Side-chain substitutions in a minibinder against MobS

The target is the bacterial mobilization protein MobS, or possibly one domain of it: MSLLGGNDLKEQQRINELEAKINREKQKLDKKLTRQKILLGAFFVDALENNSVQGLKEYTADNLLDFLSRQGDKDLMTDLVKGLGGTVETKSDNKNDLELNASLDEHL

The starting design is a 67-residue minibinder: SSESRRFIREFTEAFADEADENDASSPEELLRVFERVRRRFRGRFSDPARSEALADSVFRATLLLQQ

Predicted starting complex, target first:
């Protein structure tokens, strides 16, 4: 904050208004992108759950984790992939359920 | 099937609307919204364990797309 004269105060107020407008537009774009991601995610899950695309469930189960490079992303998707295998469960998969909750907390 | 599709649709609309109303875009903000909407949907569908798994899958897919 600097010492500002009357004209300088009006210019600073104008700059603040423009910055607020820019931030509002950024938020509007972020909201749009976030909604798109939620809708696309749901569409994908629906296609898997209802087997709407032949081979998609198997392809996703076999390939999604290998496609992901970051361990955090692999951890995020492990339960989804496990669910695609249906009844296939192991003791390590049960541990992954607990680890996955911890990973979500890390993303906070 | 038709119940699971209905759940995914209804949950997704509620999740998307709640995120929009709260200006939620970060993973932390989306988690809070997700938990609130998930709690709202508890007990509404015949298979609560399946419903929780589907909701969780939608949320995880959303977070992956956040990359």
């Amino acid at each position: 904050m600097s010492l500002l004269g009357g004209n300088d105060l009006k210019e600073q107020q104008r700059i603040n208004e423009l910055e607020a407008k820019i931030n509002r537009e950024k938020q509007k774009l972020d909201k749009k992108l976030t909604r798109q991601k939620i809708l696309l995610g749901a569409f994908f899950v629906d296609a898997l759950e209802n087997n709407s695309v032949q081979g998609l469930k198997e392809y996703t189960a076999d390939n999604l984790l290998d496609f992901l490079s970051r361990q955090g992303d692999k951890d995020l998707m492990t339960d989804l992939v496990k669910g695609l295998g249906g009844t296939v469960e192991t003791k390590s998969d049960n541990k992954n359920d607990l680890e996955l909750n911890a990973s979500l907390d890390e993303h906070l | 099937s038709s119940e699971s599709r209905r759940f995914i649709r209804e949950f997704t609309e509620a999740f998307a609307d709640e995120a929009d109303e709260n200006d939620a875009s970060s993973p932390e903000e989306l988690l809070r919204v997700f938990e609130r909407v998930r709690r709202r949907f508890r007990g509404r569908f015949s298979d609560p364990a399946r419903s929780e798994a589907l909701a969780d899958s939608v949320f995880r897919a959303t977070l992956l797309l956040q990359q």

The site is mostly helical. It has a largely nonpolar middle (target I38, L39, L40, G41, A42 and V45), with basic K31, R35 and K37 toward one end and acidic D46 and E49 toward the other. A further stretch of the target contributes L68, R70, D73, L76, M77, D79 and L80. The binder meets this surface mainly with helices 1 and 3, helped by helix 2 and the loop before it.

All structures and binding effects here come from computation rather than measurement. Each variant is built on the running best and compared with it, and substitutions always refer to the binder.

Variant 1. F15R is expected to lower affinity for the target sharply. In the starting design, binder F15 on helix 1 rests against target I38, an aromatic ring on a branched hydrocarbon. Arginine brings a charge that is costly to bury there, and target R35 nearby offers only another positive charge. The variant cannot be placed reliably on the target, so this explanation is an inference from the old contact. The starting design remains the running best.

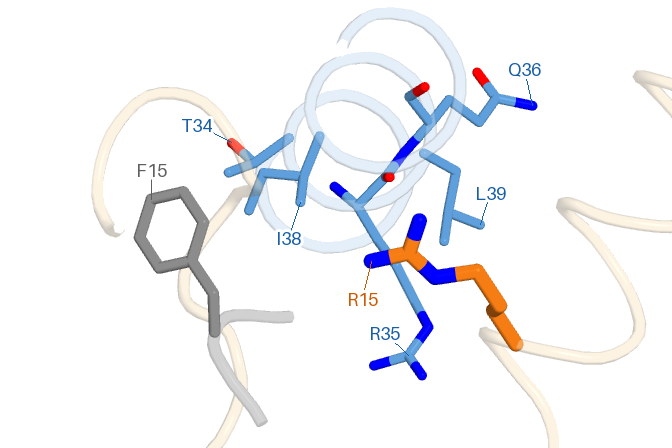
F15R laid onto the earlier design's pose near target R35, I38 and L39, with the old side chain gray, the new one orange and target residues blue. Here and below, any dashes link polar atoms that lie close in one sampled model; some don't hold up in repeat predictions, and the text doesn't count them.

Variant 2. The change is A16E/D17T/T62I, and the predicted hold on the target is far looser. Beforehand, binder A16 touches target R35 and I38 and makes a backbone hydrogen bond to R35, while binder D17 forms a salt bridge with that same arginine. Binder T62, on helix 3, sits against target K37 and I38. The substitutions put an acid beside I38, remove the D17 charge and enlarge position 62. No dependable complex emerges, and any of them could be responsible. None is kept.

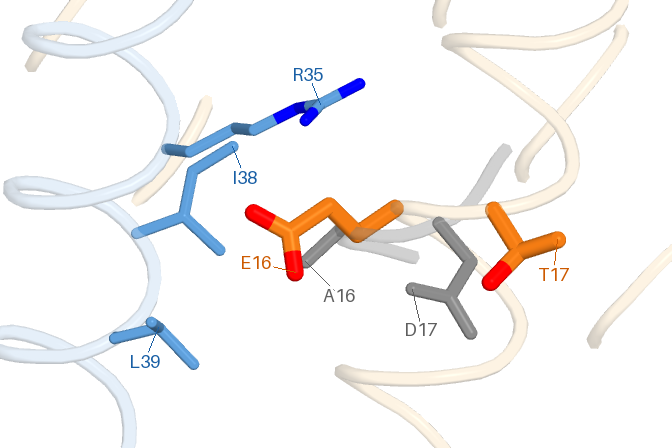
A16E and D17T, shown with target R35, I38 and L39.

Variant 3. R5L/S57G gives a much worse binder in the prediction. Binder R5, early in helix 1, forms a salt bridge with target D46, which leucine cannot do. Binder S57, on helix 3, lies against target V45 and L80, and glycine both removes that side chain and tends to destabilize a helix. Either could hurt, but the binding mode is too uncertain to trace and the pair is tested together. Both are dropped.

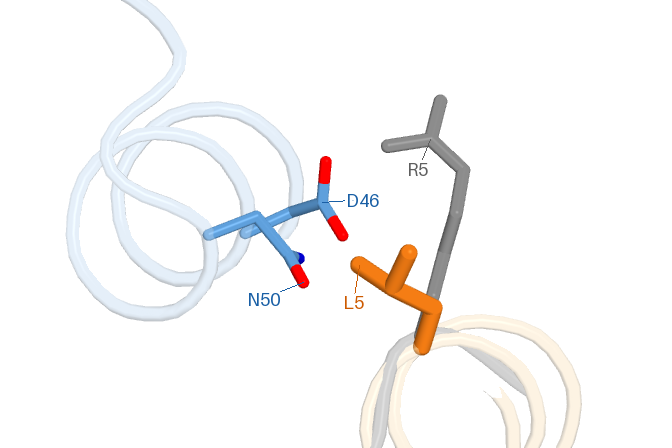
R5L laid onto the earlier design's pose, beside target D46 and N50.

Variant 4. When A53R/D56R is introduced, the modelled complex is tighter. Both positions are on helix 3. Binder A53 has no persistent target contact, whereas R53 reaches target E49 to form a salt bridge. Binder D56 sits close to target D79, acid against acid, and R56 removes that pairing without finding a stable partner of its own. Elsewhere, binder R50 loses its bridge to E49 and binder R60 its hydrogen bond to the backbone of target L76. Better charge matching probably explains the gain, though neither substitution is isolated. This becomes the running best.

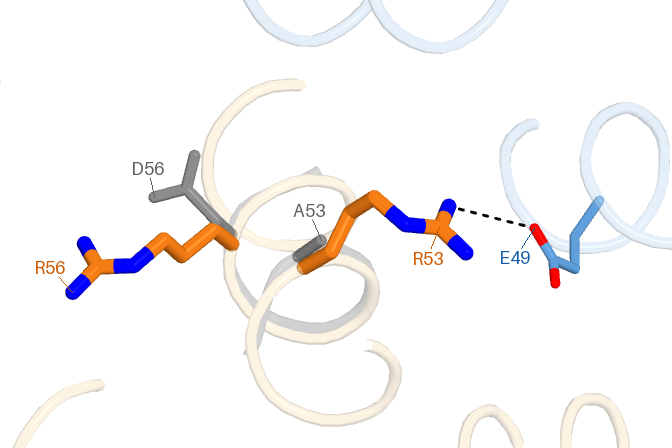
A53R and D56R, shown with target E49.

Variant 5. D20Y is expected to leave affinity about where it is. Binder D20, at the end of helix 1, starts out paired with target K31 but bridges to target R35 in the running best. Tyrosine gives up the bridge and leans on K31, while binder R5 picks up contact with target N50. The new packing may offset the lost charge pair, or that pair may simply be worth little. D20 stays.

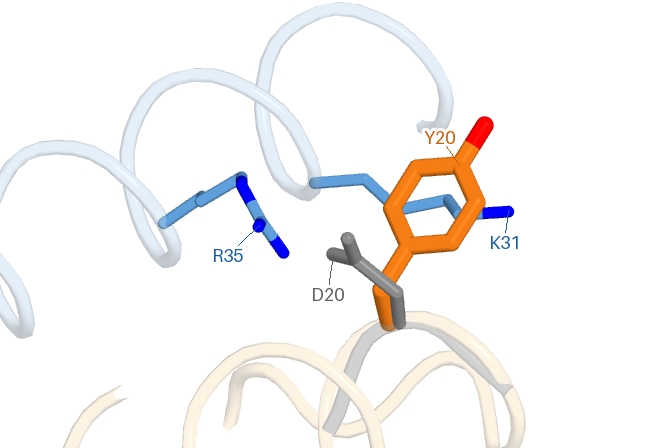
D20Y near target K31 and R35, with the old binder laid onto the new pose.

Variant 6. With D20L/L30Q, the computed grip on the target is much looser. Leucine cannot keep binder D20's bridge to target R35, and glutamine makes binder L30, the helix 2 residue against target T34, polar. There is no trustworthy structure of the new complex. Since D20Y loses the same bridge without a predicted cost, suspicion falls on L30Q, but leucine is not tyrosine and may do its own harm at 20. Neither is carried forward.

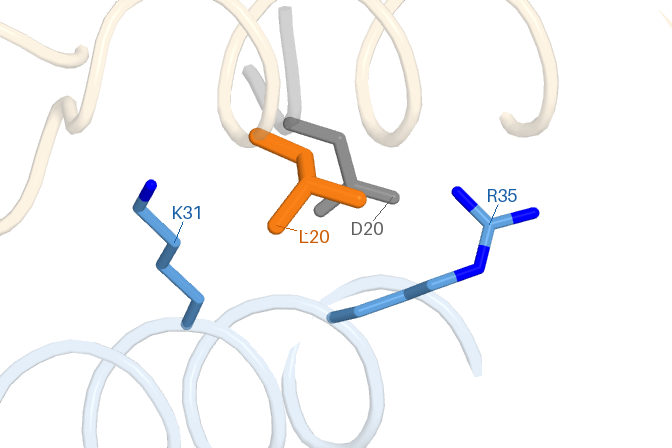
D20L, shown with target K31 and R35.

Variant 7. R5E/A16R/D17R makes for a far worse predicted binder. In the running best, binder R5 bridges to target D46 and hydrogen-bonds to target S52, while binder A16 and D17 both engage target R35. The variant would point an acid at D46 and a pair of arginines at R35. Repulsion at both ends of helix 1 is a reasonable guess, although no clear binding mode is found and the individual effects are unknown. The running best stands.

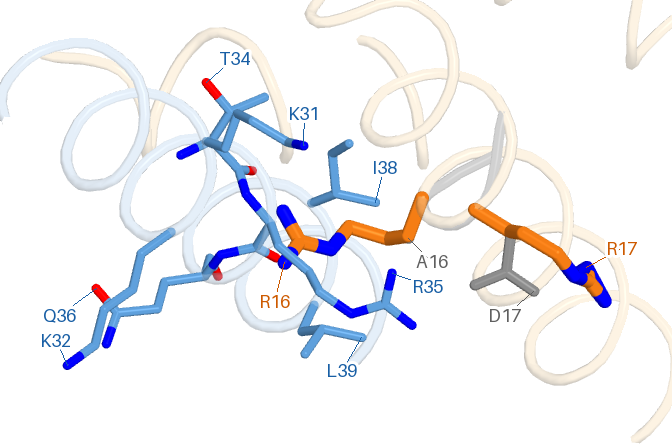
A16R and D17R laid onto the earlier design's pose, near target K31, R35, I38 and L39.

Variant 8. Introducing R5N leaves the modelled complex much weaker. The shorter, neutral asparagine hydrogen-bonds to target N50 in place of the arginine's interactions with target D46 and S52. Binder S4 also loses a hydrogen bond to target E49, binder I8 its contact with target V45, and binder Q66 its packing against target K37. Binder R50 regains its E49 bridge and binder R60 settles against target D79, evidently not enough to compensate. This single substitution suggests that the reach and charge of R5 anchor this end of helix 1, so R5 is retained.

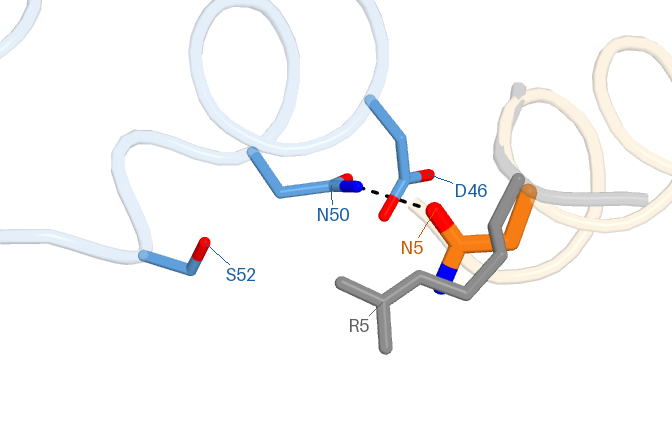
R5N, shown with target D46, N50 and S52.

Variant 9. D17Y is expected to reduce affinity. The salt bridge from binder D17 to target R35 disappears, and the tyrosine only grazes the arginine. Neighboring binder A16 loses its backbone hydrogen bond to R35 as well. Unlike the tyrosine at 20, this one gains almost no packing in exchange, which may account for the different outcomes. D17 stays.

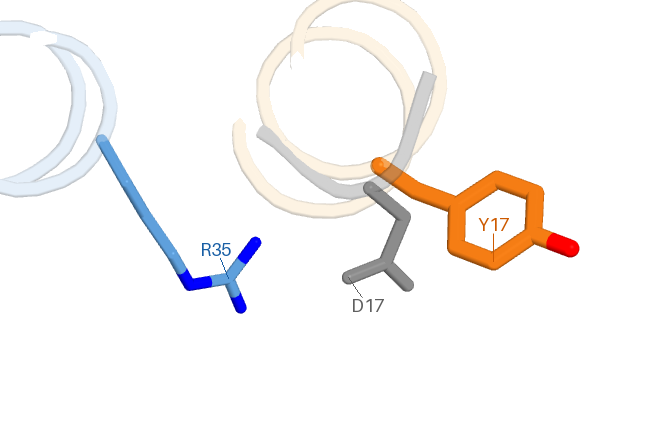
D17Y, shown with target R35.

Variant 10. The change is R5L/S25D/Q66L, and the hold on the target is predicted to be far looser. Binder R5 again gives up the groups that engage target D46 and S52. Binder S25, in the loop before helix 2, only brushes target D30 and T34, and aspartate there could repel D30. Leucine at 66 cannot keep the glutamine's hydrogen bond to target K37. The model offers no reliable arrangement to inspect. Given R5N, losing the arginine might be enough on its own, so this says little about the other substitutions. All are discarded.

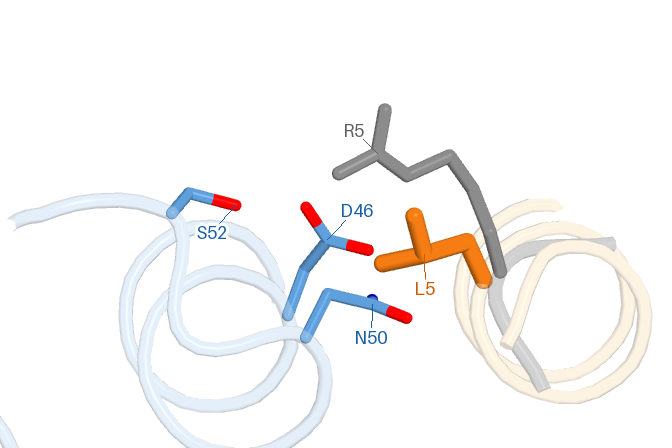
R5L laid onto the earlier design's pose, with target D46, N50 and S52.

Variant 11. F15M yields a worse binder by the calculation. Methionine is still nonpolar, but it makes only glancing contact with target I38, where the phenylalanine sits snugly. Binder R60 recovers its hydrogen bond to the backbone of target L76 and gains contact with target D79, without reversing the result. Together with F15R, this suggests that position 15 needs the broad, rigid shape of the ring as well as its hydrophobicity. F15 is kept.

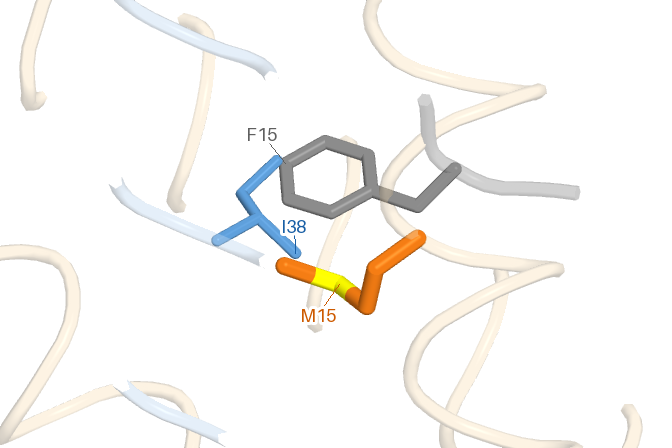
F15M, shown with target I38.

Variant 12. When I8A/L65K/Q66R goes in, the predicted complex is far weaker. Binder I8 covers target A42, V45 and D46, a span that alanine is too small for. At the end of helix 3, binder L65 lies against target K37 and L40, and binder Q66 touches and hydrogen-bonds to K37, so both new positive charges would land beside a lysine. Lost packing and repulsion are both plausible, but the binder's placement is unresolved and they cannot be separated. Nothing is carried forward.

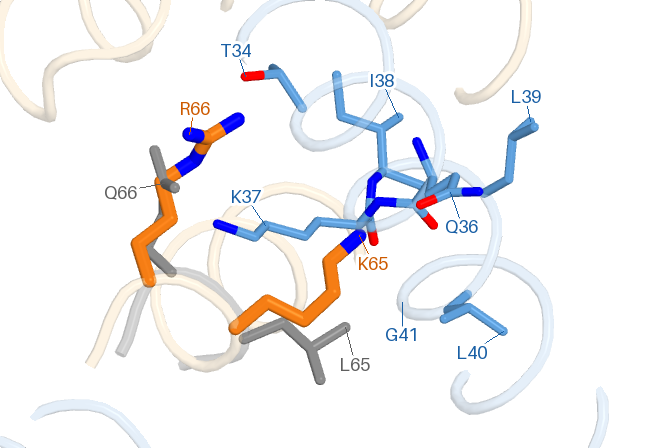
L65K and Q66R laid onto the earlier design's pose, near target K37, L40 and G41.

Variant 13. S25L is expected to cut affinity substantially. Binder S25 makes only marginal contact with target D30 and T34, yet with leucine there no convincing complex is obtained. The old contacts do not explain so large an effect. Leucine may be too bulky, or the loop may depend on a hydroxyl to hold its shape before helix 2. The substitution is dropped.

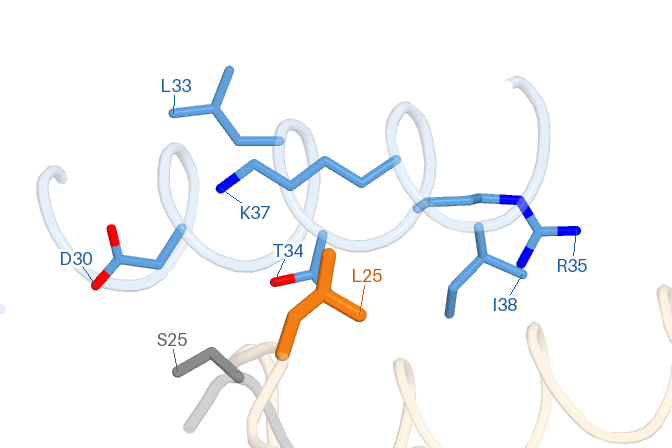
S25L laid onto the earlier design's pose, near target D30, T34 and R35.

Variant 14. With A16P/L30F/L63M, the modelled hold is much looser. Proline is likely to distort helix 1 just where binder A16 meets target R35 and I38. Phenylalanine enlarges binder L30 against target T34, and methionine reshapes binder L63 against target L76. The proline is the obvious suspect on general grounds, but no substitution is isolated and the docked position is uncertain. The running best is unchanged.

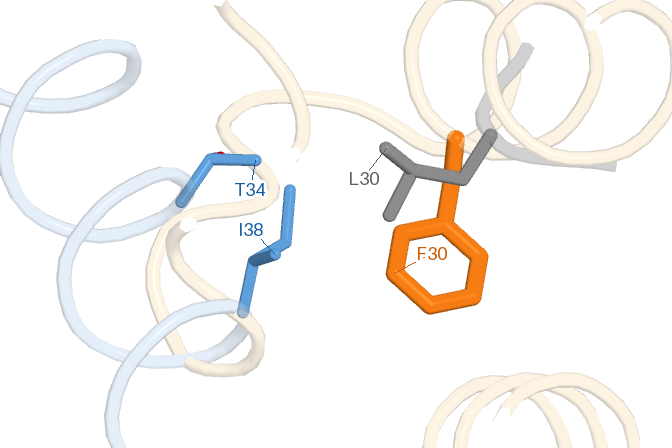
L30F laid onto the earlier design's pose, with target T34 and I38.

Variant 15. S25T produces a better predicted binder. Where the serine only skims target D30 and T34, threonine makes firm contact with target D30 and K31. Binder D20 gains a backbone hydrogen bond to K31, while binder Q67 loses its hydrogen bond to target R70. Threonine keeps the hydroxyl and adds just a methyl group. Read alongside S25L, that suggests room for a little more bulk, provided the residue stays small and polar. S25T joins A53R/D56R in the running best.

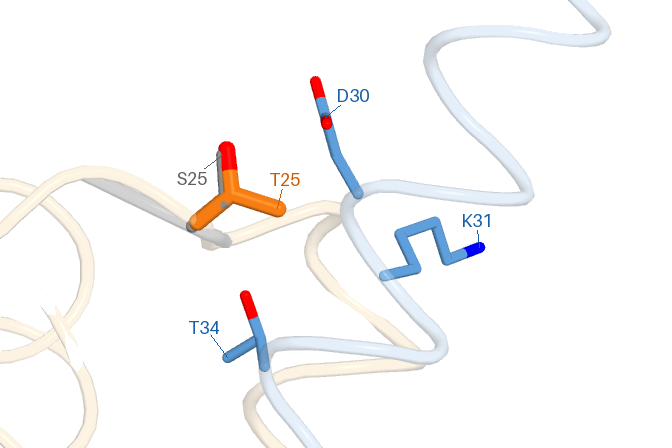
S25T, shown with target D30, K31 and T34.

Variant 16. When A16L/S57D/Q66M is introduced, the computed complex is tighter. Binder L16 keeps the alanine's contact with target R35 and I38 and extends to target L39, though the backbone hydrogen bond goes. Binder D57 lies against target V45 and L80 as the serine does, and binder M66 stays against target K37. Binder Q67 gains packing with target D73. In exchange, binder I8 loses target A42, binder T12 loses L39, and binder D17 loses its R35 bridge, so that bridge appears dispensable in this setting. Fuller nonpolar coverage by L16 is an attractive explanation, but it is never tested alone. All three substitutions are kept.

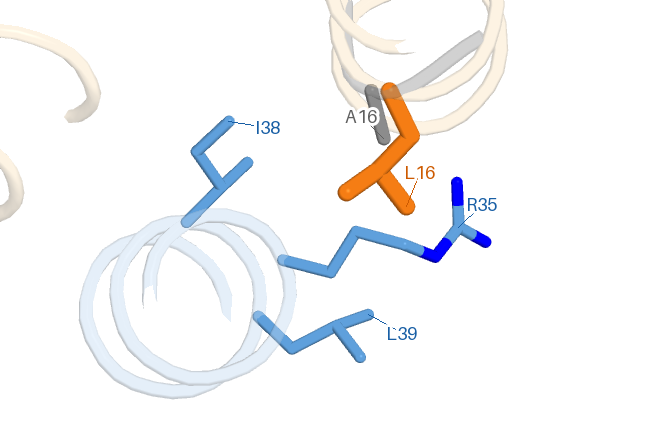
A16L near target R35, I38 and L39, with the old binder laid onto the new pose.

The best design overall is variant 16, which carries A16L/S25T/A53R/D56R/S57D/Q66M relative to the start. It has a confidently modelled interface and is predicted to bind far better than the starting design.

Its sequence is: SSESRRFIREFTEAFLDEADENDATSPEELLRVFERVRRRFRGRFSDPARSERLARDVFRATLLLMQ

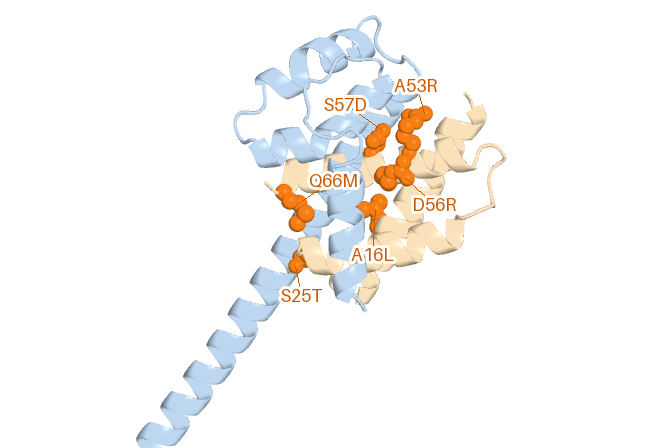
The whole final complex, with the target pale blue, the binder pale orange and side chains that differ from the start as orange spheres.

For this target, the predictions favor a largely nonpolar center with matched charges around it. In the center, binder position 15 does best with phenylalanine against target I38, and the best design places L16 over target I38 and L39. Binder I8, T12, V58, A61 and T62 cover the rest of that strip, L30 meets target T34, and L63, L64 and L65 reach target L76, M77 and L40. These supporting positions are never varied alone, so their individual worth is uncertain.

On the acidic side, the predictions favor long basic side chains. The clearest case is binder R5 against target D46, followed by the R53/D56R combination, which supplies a partner for target E49 and removes an acid beside target D79. Toward target K31 and R35, aspartate is preferred to tyrosine at binder 17, position 20 accepts either, and loop position 25 does best with threonine.

The clearest things to avoid are asparagine in place of R5, a charged or flexible replacement for F15, and leucine at 25. Like charges facing target R35, K37 or D46, and proline or glycine in the contact helices, also look unfavorable, though that evidence comes from combined substitutions.